The target is a DUF2283 domain-containing protein from Methanobacterium. Its site consists of several β-strands and adjoining loops that mix charged, polar and hydrophobic side chains.

Target sequence: MKQDYDYLTDSLFLYSDEEYRYKKSVRITADVILDFDQDDVPVALELLNASKILHVKKSSLNEPVGLDMQICVGEDTIKLEGIFFISIHKKEIPKSLNKETPNRTNLTASGAHFATA

The binder is a 120-residue nanobody with the starting sequence: ELQLVESGGGLVQAGGSLTVSCAASGDISRFHRSGWSRQAPGKERELVAEIRTVGHTNYADTVKGRFTISRDNAKNTLYLQMNSLKPEDTAMYYCAAEDPALGGDPDTHWGQGTQVTVSG

Predicted structure:
Amino acid sequence: MKQDYDYLTDSLFLYSDEEYRYKKSVRITADVILDFDQDDVPVALELLNASKILHVKKSSLNEPVGLDMQICVGEDTIKLEGIFFISIHKKEIPKSLNKETPNRTNLTASGAHFATA
Amino acid sequence: ELQLVESGGGLVQAGGSLTVSCAASGDISRFHRSGWSRQAPGKERELVAEIRTVGHTNYADTVKGRFTISRDNAKNTLYLQMNSLKPEDTAMYYCAAEDPALGGDPDTHWGQGTQVTVSG
């Protein structure tokens, strides 16, 4: 996955390495947004207030983060479960992020595994 | 309610340049995505360019290298700089901002459009 971090807005955007045709976005929480492609497959994750929700300094997010996250779109629930790996003083520190919301969309049931190389 | 007003459309000769603007009534940086779509007569509306809160941009293949989207958050204004215009760029250009709902389908706010006509 590719990533962009904007220090001024504290926004972290992680997205597929392959080209995809964007369809729509869904908020999982106020600060966690998923993007879906035309086949209703999750393709990107955006964190607003990223340093706060990951409990790190903004400067730590200027370095590329690792990600290992499972996304499940079920009939009743959209769920993210996984870990960010943040480089702090040249050590990888795991930061858990587990969020879910009721599924009030017409998305087809799907899933994705977001991982960095 | 967010309101979007496009301006700057007009008639331009092929090979020419034009900038269209979109003024927002509120803080456009709060929308995770904003951008431009276009619709030519008898065709479906297509995405032209988008910009995210983080500043990441995407372009339709048909405009890559010719069009540039930008945002001025202090003025709540989106811009689309269109260079090397072709007759096939003739369309109504719509500004949009997307507000994704919690667990639900997003609401897209649209402007009224501004006509761009490329002759020649």

All structures and outcomes here come from computational prediction, and none from an assay. Residues are numbered sequentially along each chain, not by an antibody scheme. Each step is compared with the parent sequence, the best design up to that point.

Step 1. With H56F+A101Y, predicted binding weakens, and the parent sequence is kept. In the parent, CDR2 His56 hydrogen-bonds to target Asp4 and rests against Phe13 and Tyr15, while CDR3 Ala101 pairs its backbone with that of target Arg27. Phenylalanine cannot make the histidine's hydrogen bond, and tyrosine may crowd the backbone pairing, but the variant has no reliable pose in which to check either idea.

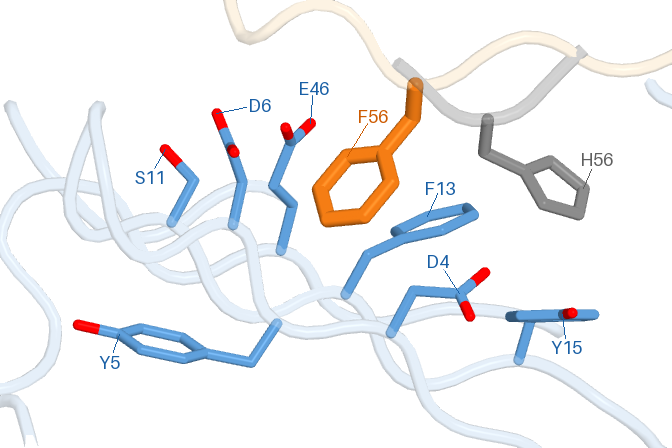
H56F near target Asp4, Phe13 and Tyr15, with the old side chain in gray, the new one in orange and target residues in blue. The close-ups each come from a single predicted structure, whose polar contacts are dashed; the description keeps to bonds found in a majority of the models.

Step 2. R52I+H56E yields a looser predicted binder and is dropped. CDR2 Arg52 normally lies against target Phe13 and forms salt bridges with Asp35 and Glu46. The variant cannot be placed with confidence, but removing a positive charge and adding a negative one near target Asp4 probably suits this acidic patch poorly.

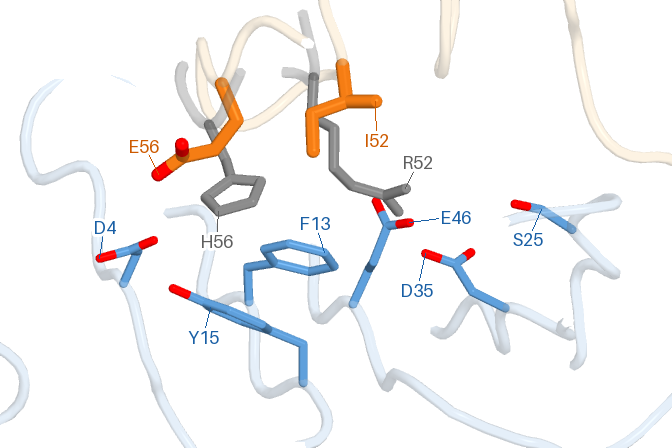
R52I+H56E beside target Asp4, Phe13, Asp35 and Glu46.

Step 3. With R33I+G104N in place, the binder is expected to bind better, and this becomes the parent sequence. CDR3 Asn104 packs against target Arg104, which glycine only grazed. In CDR1, Ile33 gives up most of the arginine's contact with target Tyr22, which framework Leu47 now meets. Binder His32 also moves its hydrogen bond from target Ser25 to Glu46. Either substitution could be responsible for the gain.

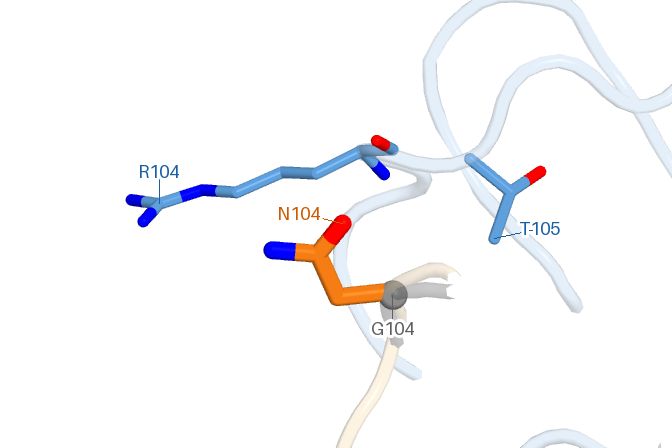
G104N beside target Arg104 and Thr105.

Step 4. With R52S, predicted binding weakens sharply, and the parent stands. Arg52 had been hydrogen-bonding to target Ser25 as well as engaging Phe13, Asp35 and Glu46. No dependable pose emerges, but this single substitution shows that the arginine matters, presumably because serine has neither its reach nor its charge.

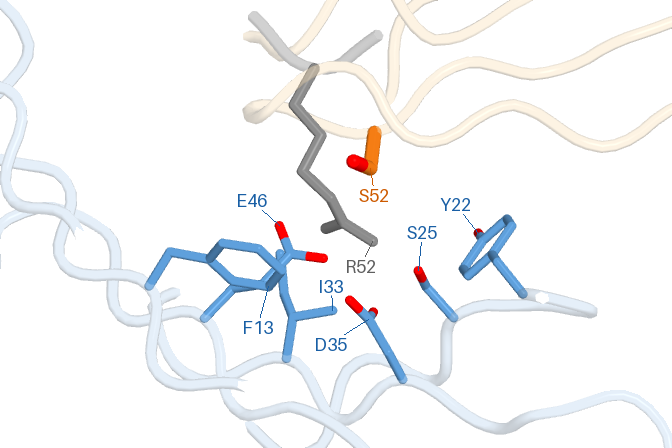
R52S among target Phe13, Ser25, Asp35 and Glu46.

Step 5. G103E+P106F yields a much looser modelled binder and is discarded. In the parent's CDR3, Gly103 makes backbone hydrogen bonds with target Arg27 and Arg104, and Pro106 leans on target Lys24. A side chain at 103 could obstruct that close approach, and losing the proline could loosen the loop, although the variant's placement is uncertain.

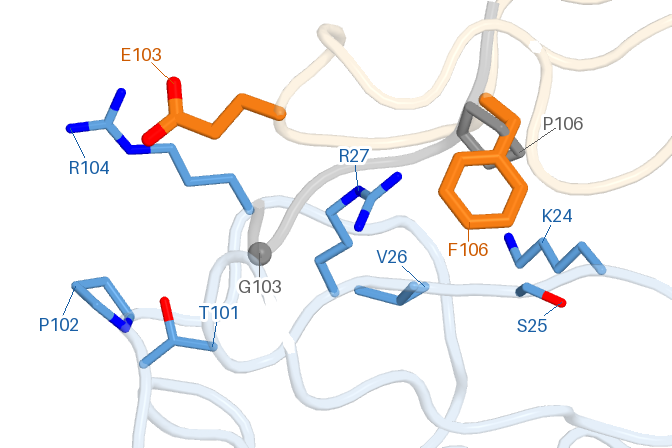
G103E+P106F laid onto the parent's pose, near target Lys24, Arg27 and Arg104.

Step 6. With I33V+R52S in place, the binder is expected to bind far worse, so neither is kept. Val33 settles against target Tyr22, but Ser52 lacks the salt bridges and scarcely reaches target Phe13. New hydrogen bonds from binder His32 to target Ser25 and Asp35 apparently cannot compensate. Given step 4, loss of the arginine is the likely cause.

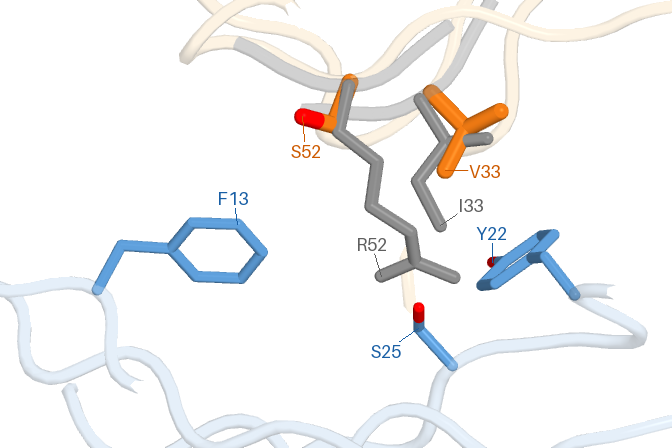
I33V+R52S near target Phe13, Tyr22 and Ser25, with the parent laid onto the new pose.

Step 7. With P100W+G103V, predicted binding falls steeply, and the parent is retained. CDR3 Pro100 had fitted against target Ser25, Val26 and Ile33, with a backbone hydrogen bond to Arg27. Tryptophan simply lies against that arginine, Val103 loses the glycine's backbone bonds, and the binder shifts on the target. The larger residues seem incompatible with the close fit of this loop.

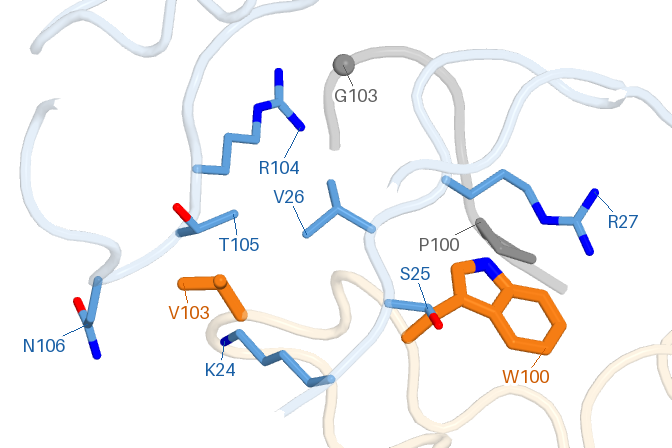
P100W+G103V near target Lys24 to Arg27 and Arg104, with the parent laid onto the new pose.

Step 8. V54S yields a tighter predicted binder and is carried forward. CDR2 Val54 had rested on target Ser11, whereas serine hydrogen-bonds to target Glu46. A small hydroxyl-bearing side chain probably suits the neighborhood of this carboxylate better than a branched hydrocarbon does.

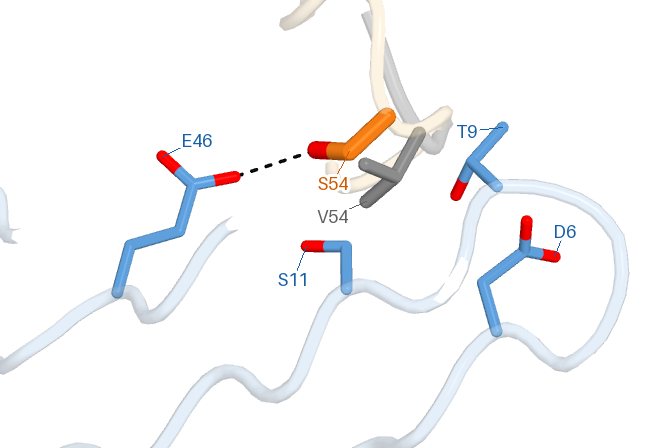
V54S among target Asp6, Thr9, Ser11 and Glu46.

Step 9. With G103F+N104G in place, the binder is expected to bind far worse, and the pair is set aside. Phenylalanine adds bulk where the parent's backbone meets target Arg27 and Arg104, and glycine removes the side chain that lay against the latter. Both could hurt, but the pose is too uncertain to show how.

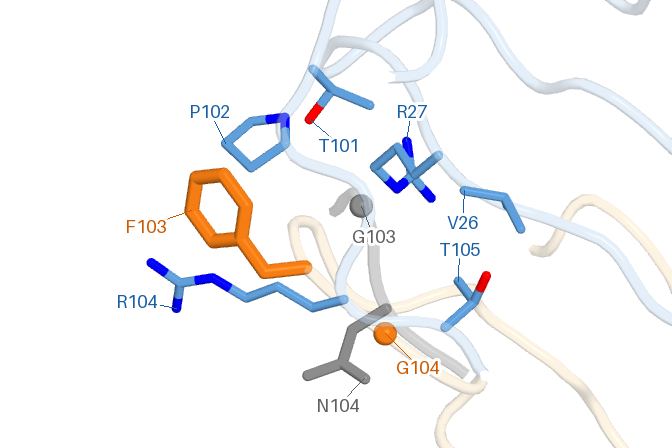
G103F+N104G near target Arg27, Arg104 and Thr105.

Step 10. With P100T+N104G, predicted binding weakens greatly, leaving the parent unchanged. Thr100 keeps the backbone bond to target Arg27 and adds another hydrogen bond to it, but loses the packing against Val26. Gly104 only brushes target Arg104. The added polar contact appears not to repay the lost packing or loop rigidity.

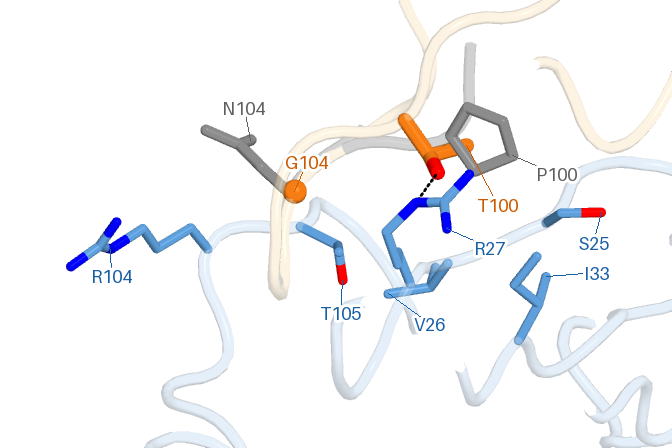
P100T+N104G near target Ser25, Val26, Arg27 and Arg104.

Step 11. E50F+D99R yields a tighter modelled binder, which becomes the parent sequence. CDR2 Phe50 preserves the contact with target Tyr22 while removing a negative charge close to target Asp35. CDR3 Arg99 forfeits the aspartate's salt bridge with target Arg27 and finds no stable partner, but binder Glu98 gains hydrogen bonds to target Tyr22 and the Ser25 backbone. Relief of charge repulsion is a plausible explanation, though neither substitution is tested alone.

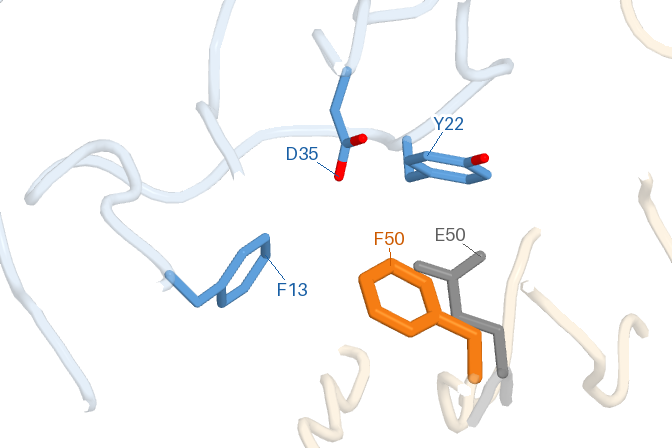
E50F among target Phe13, Tyr22 and Asp35.

Step 12. With S54N+L102D in place, the binder is expected to bind much worse, and the parent is kept. Asn54 still hydrogen-bonds to target Glu46 but lacks the backbone bond to Thr9 that Ser54 makes in the parent. CDR3 Leu102 had covered target Ile28 and Thr29, whereas aspartate merely skims Arg27 and Thr101. Trading hydrophobic packing for a charge may be the greater cost, but the effects are not separated.

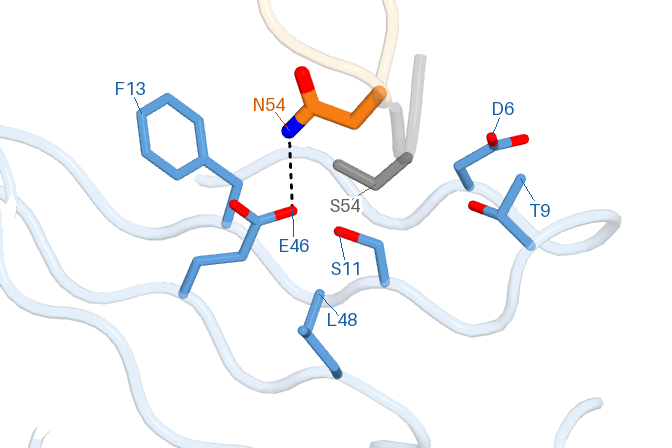
S54N near target Thr9, Ser11 and Glu46.

Step 13. With F50E+N104G, predicted binding drops sharply, so both reversions are rejected. Glu50 again brings a like charge near target Asp35, this time without packing against Tyr22, and Gly104 loses most of the contact with target Arg104. This agrees with steps 3 and 11 without isolating either position.

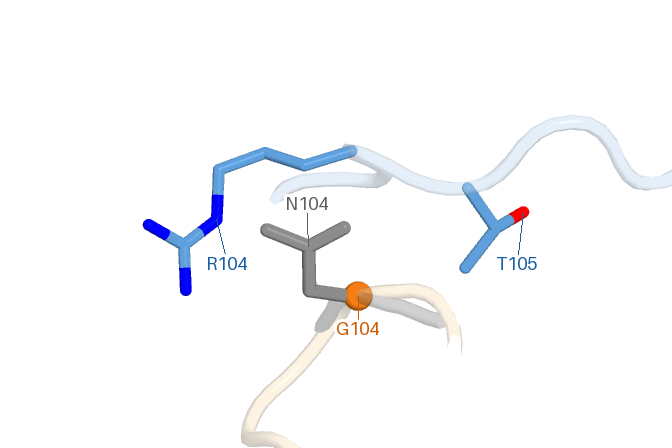
N104G beside target Arg104 and Thr105.

Step 14. H32N+P100Q yields a far looser predicted binder and is not adopted. Asn32 retains the histidine's contacts with target Ile33 and Glu46 but no longer reaches Leu48. Gln100 engages target Ser25 and Arg27 while leaving Val26. Each substitution thus gives up a hydrophobic contact, which may explain the decline.

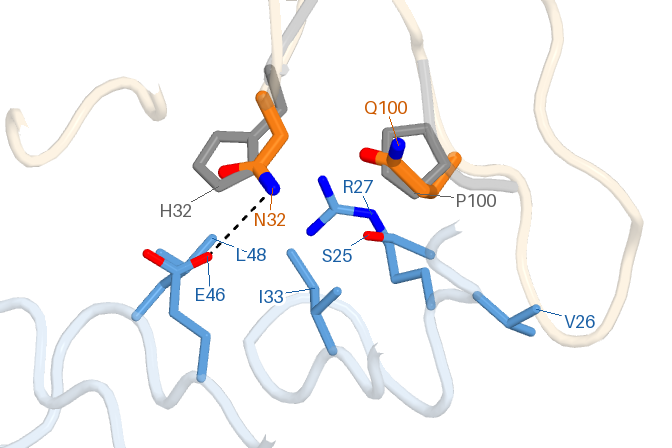
H32N+P100Q near target Val26, Arg27, Ile33, Glu46 and Leu48.

Step 15. With P100T+P106A in place, the binder is expected to bind far worse, and both prolines stay. Thr100 contacts target Ser25 but not Val26, and Ala106 loses the packing against target Lys24. Because proline restricts the backbone, the variant may also hold CDR3 less firmly in its binding shape.

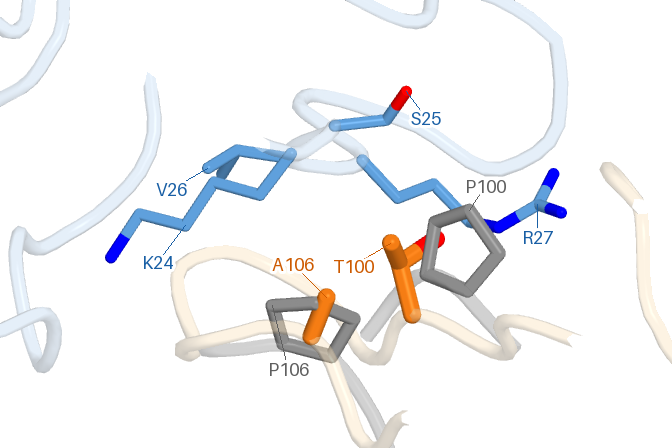
P100T+P106A along target Lys24, Ser25, Val26 and Arg27.

Step 16. With H32Y, predicted binding weakens greatly, and histidine is retained. Tyrosine still meets target Ile33 and hydrogen-bonds to Glu46, and it exchanges contact with Leu48 for packing against Ser25 and Glu46. Binder His56 loses a hydrogen bond to target Ser11. These modest differences do not readily explain so large a loss.

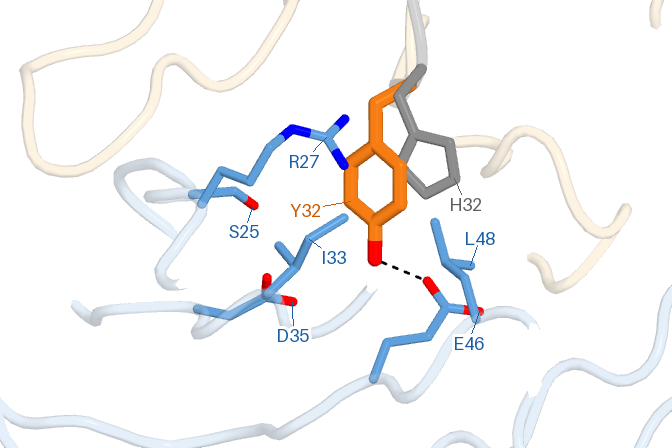
H32Y among target Ser25, Ile33, Glu46 and Leu48.

Step 17. D105K+P106G yields a much looser modelled binder and is dropped. CDR3 Asp105 had formed a salt bridge with target Lys24, touched Thr105 and hydrogen-bonded to the Asn106 backbone. Lysine keeps none of these interactions, and Gly106 makes no lasting contact. Charge reversal and added flexibility probably release this end of the loop.

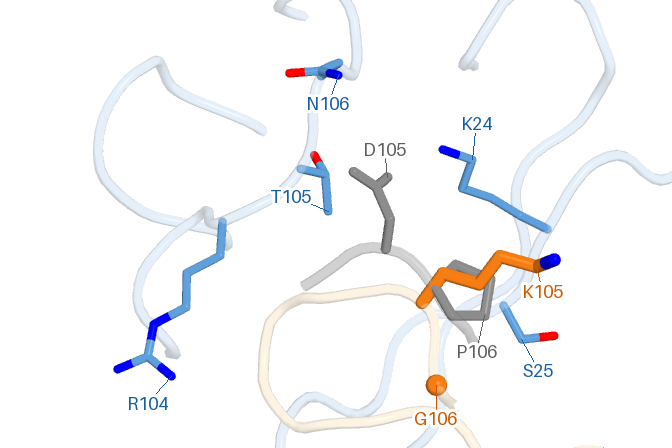
D105K+P106G near target Lys24, Thr105 and Asn106.

Step 18. With P100T alone in place, the binder is expected to bind far worse, and the parent stands. Pro100 sits against target Ser25 and Val26, while the variant has no trustworthy pose. Replacing this proline is therefore enough for a large loss and may account for much of steps 10 and 15. Its ring likely supplies both fit and backbone restraint that threonine, glutamine and tryptophan lack.

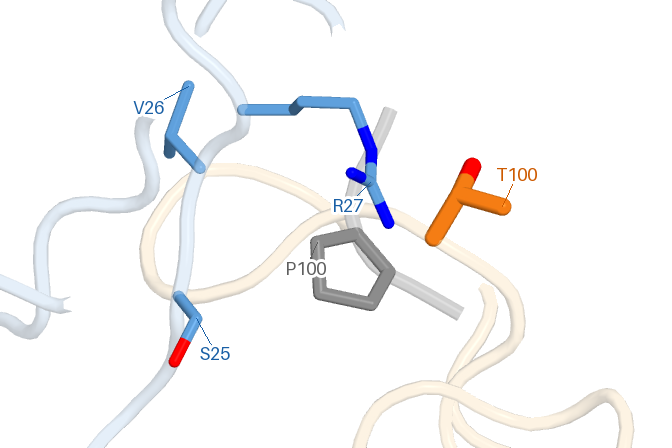
P100T laid onto the parent's pose, beside target Ser25, Val26 and Arg27.

The best design is the one from step 11, which carries R33I+E50F+V54S+D99R+G104N and is predicted to bind far better than the starting nanobody, with a confidently modelled interface.

Final sequence: ELQLVESGGGLVQAGGSLTVSCAASGDISRFHISGWSRQAPGKERELVAFIRTSGHTNYADTVKGRFTISRDNAKNTLYLQMNSLKPEDTAMYYCAAERPALGNDPDTHWGQGTQVTVSG

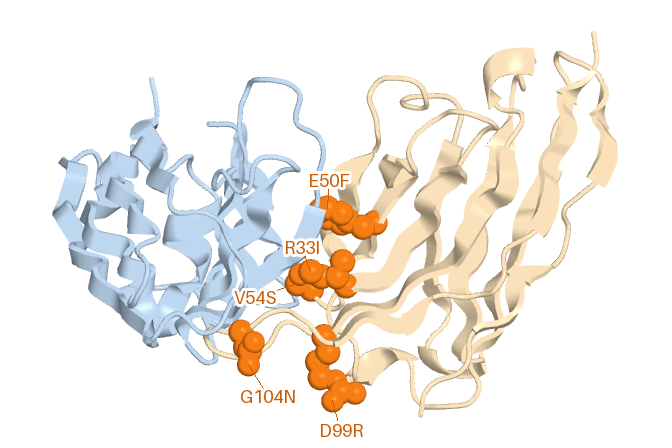
The final complex, with the target in pale blue, the binder in pale orange and side chains that differ from the start as orange spheres.

The predictions favor a binder whose CDR3 lies closely along the target strand from Lys24 to Thr29. On the binder, this means proline at 100, backbone pairing through Ala101 and Gly103, a hydrophobic Leu102, Asn104 against target Arg104, and an acidic Asp105 with Pro106 at target Lys24. Of these, only Pro100 is tested alone.

Around target Asp35 and Glu46, the predictions favor a long, positive arginine at binder position 52, a small hydrogen-bonding serine at 54 and histidine at 32, each supported by a single substitution. Paired substitutions also suggest an uncharged aromatic at 50, against target Tyr22, and a polar ring at 56, near target Asp4. Binder Ile33 and Arg99 make little direct contact, and their own value is unresolved. The changes to avoid, on these predictions, are negative charge facing the acidic patch, positive charge facing target Lys24, bulk at binder position 103, and the exchange of CDR3's prolines or leucine for polar or more flexible residues.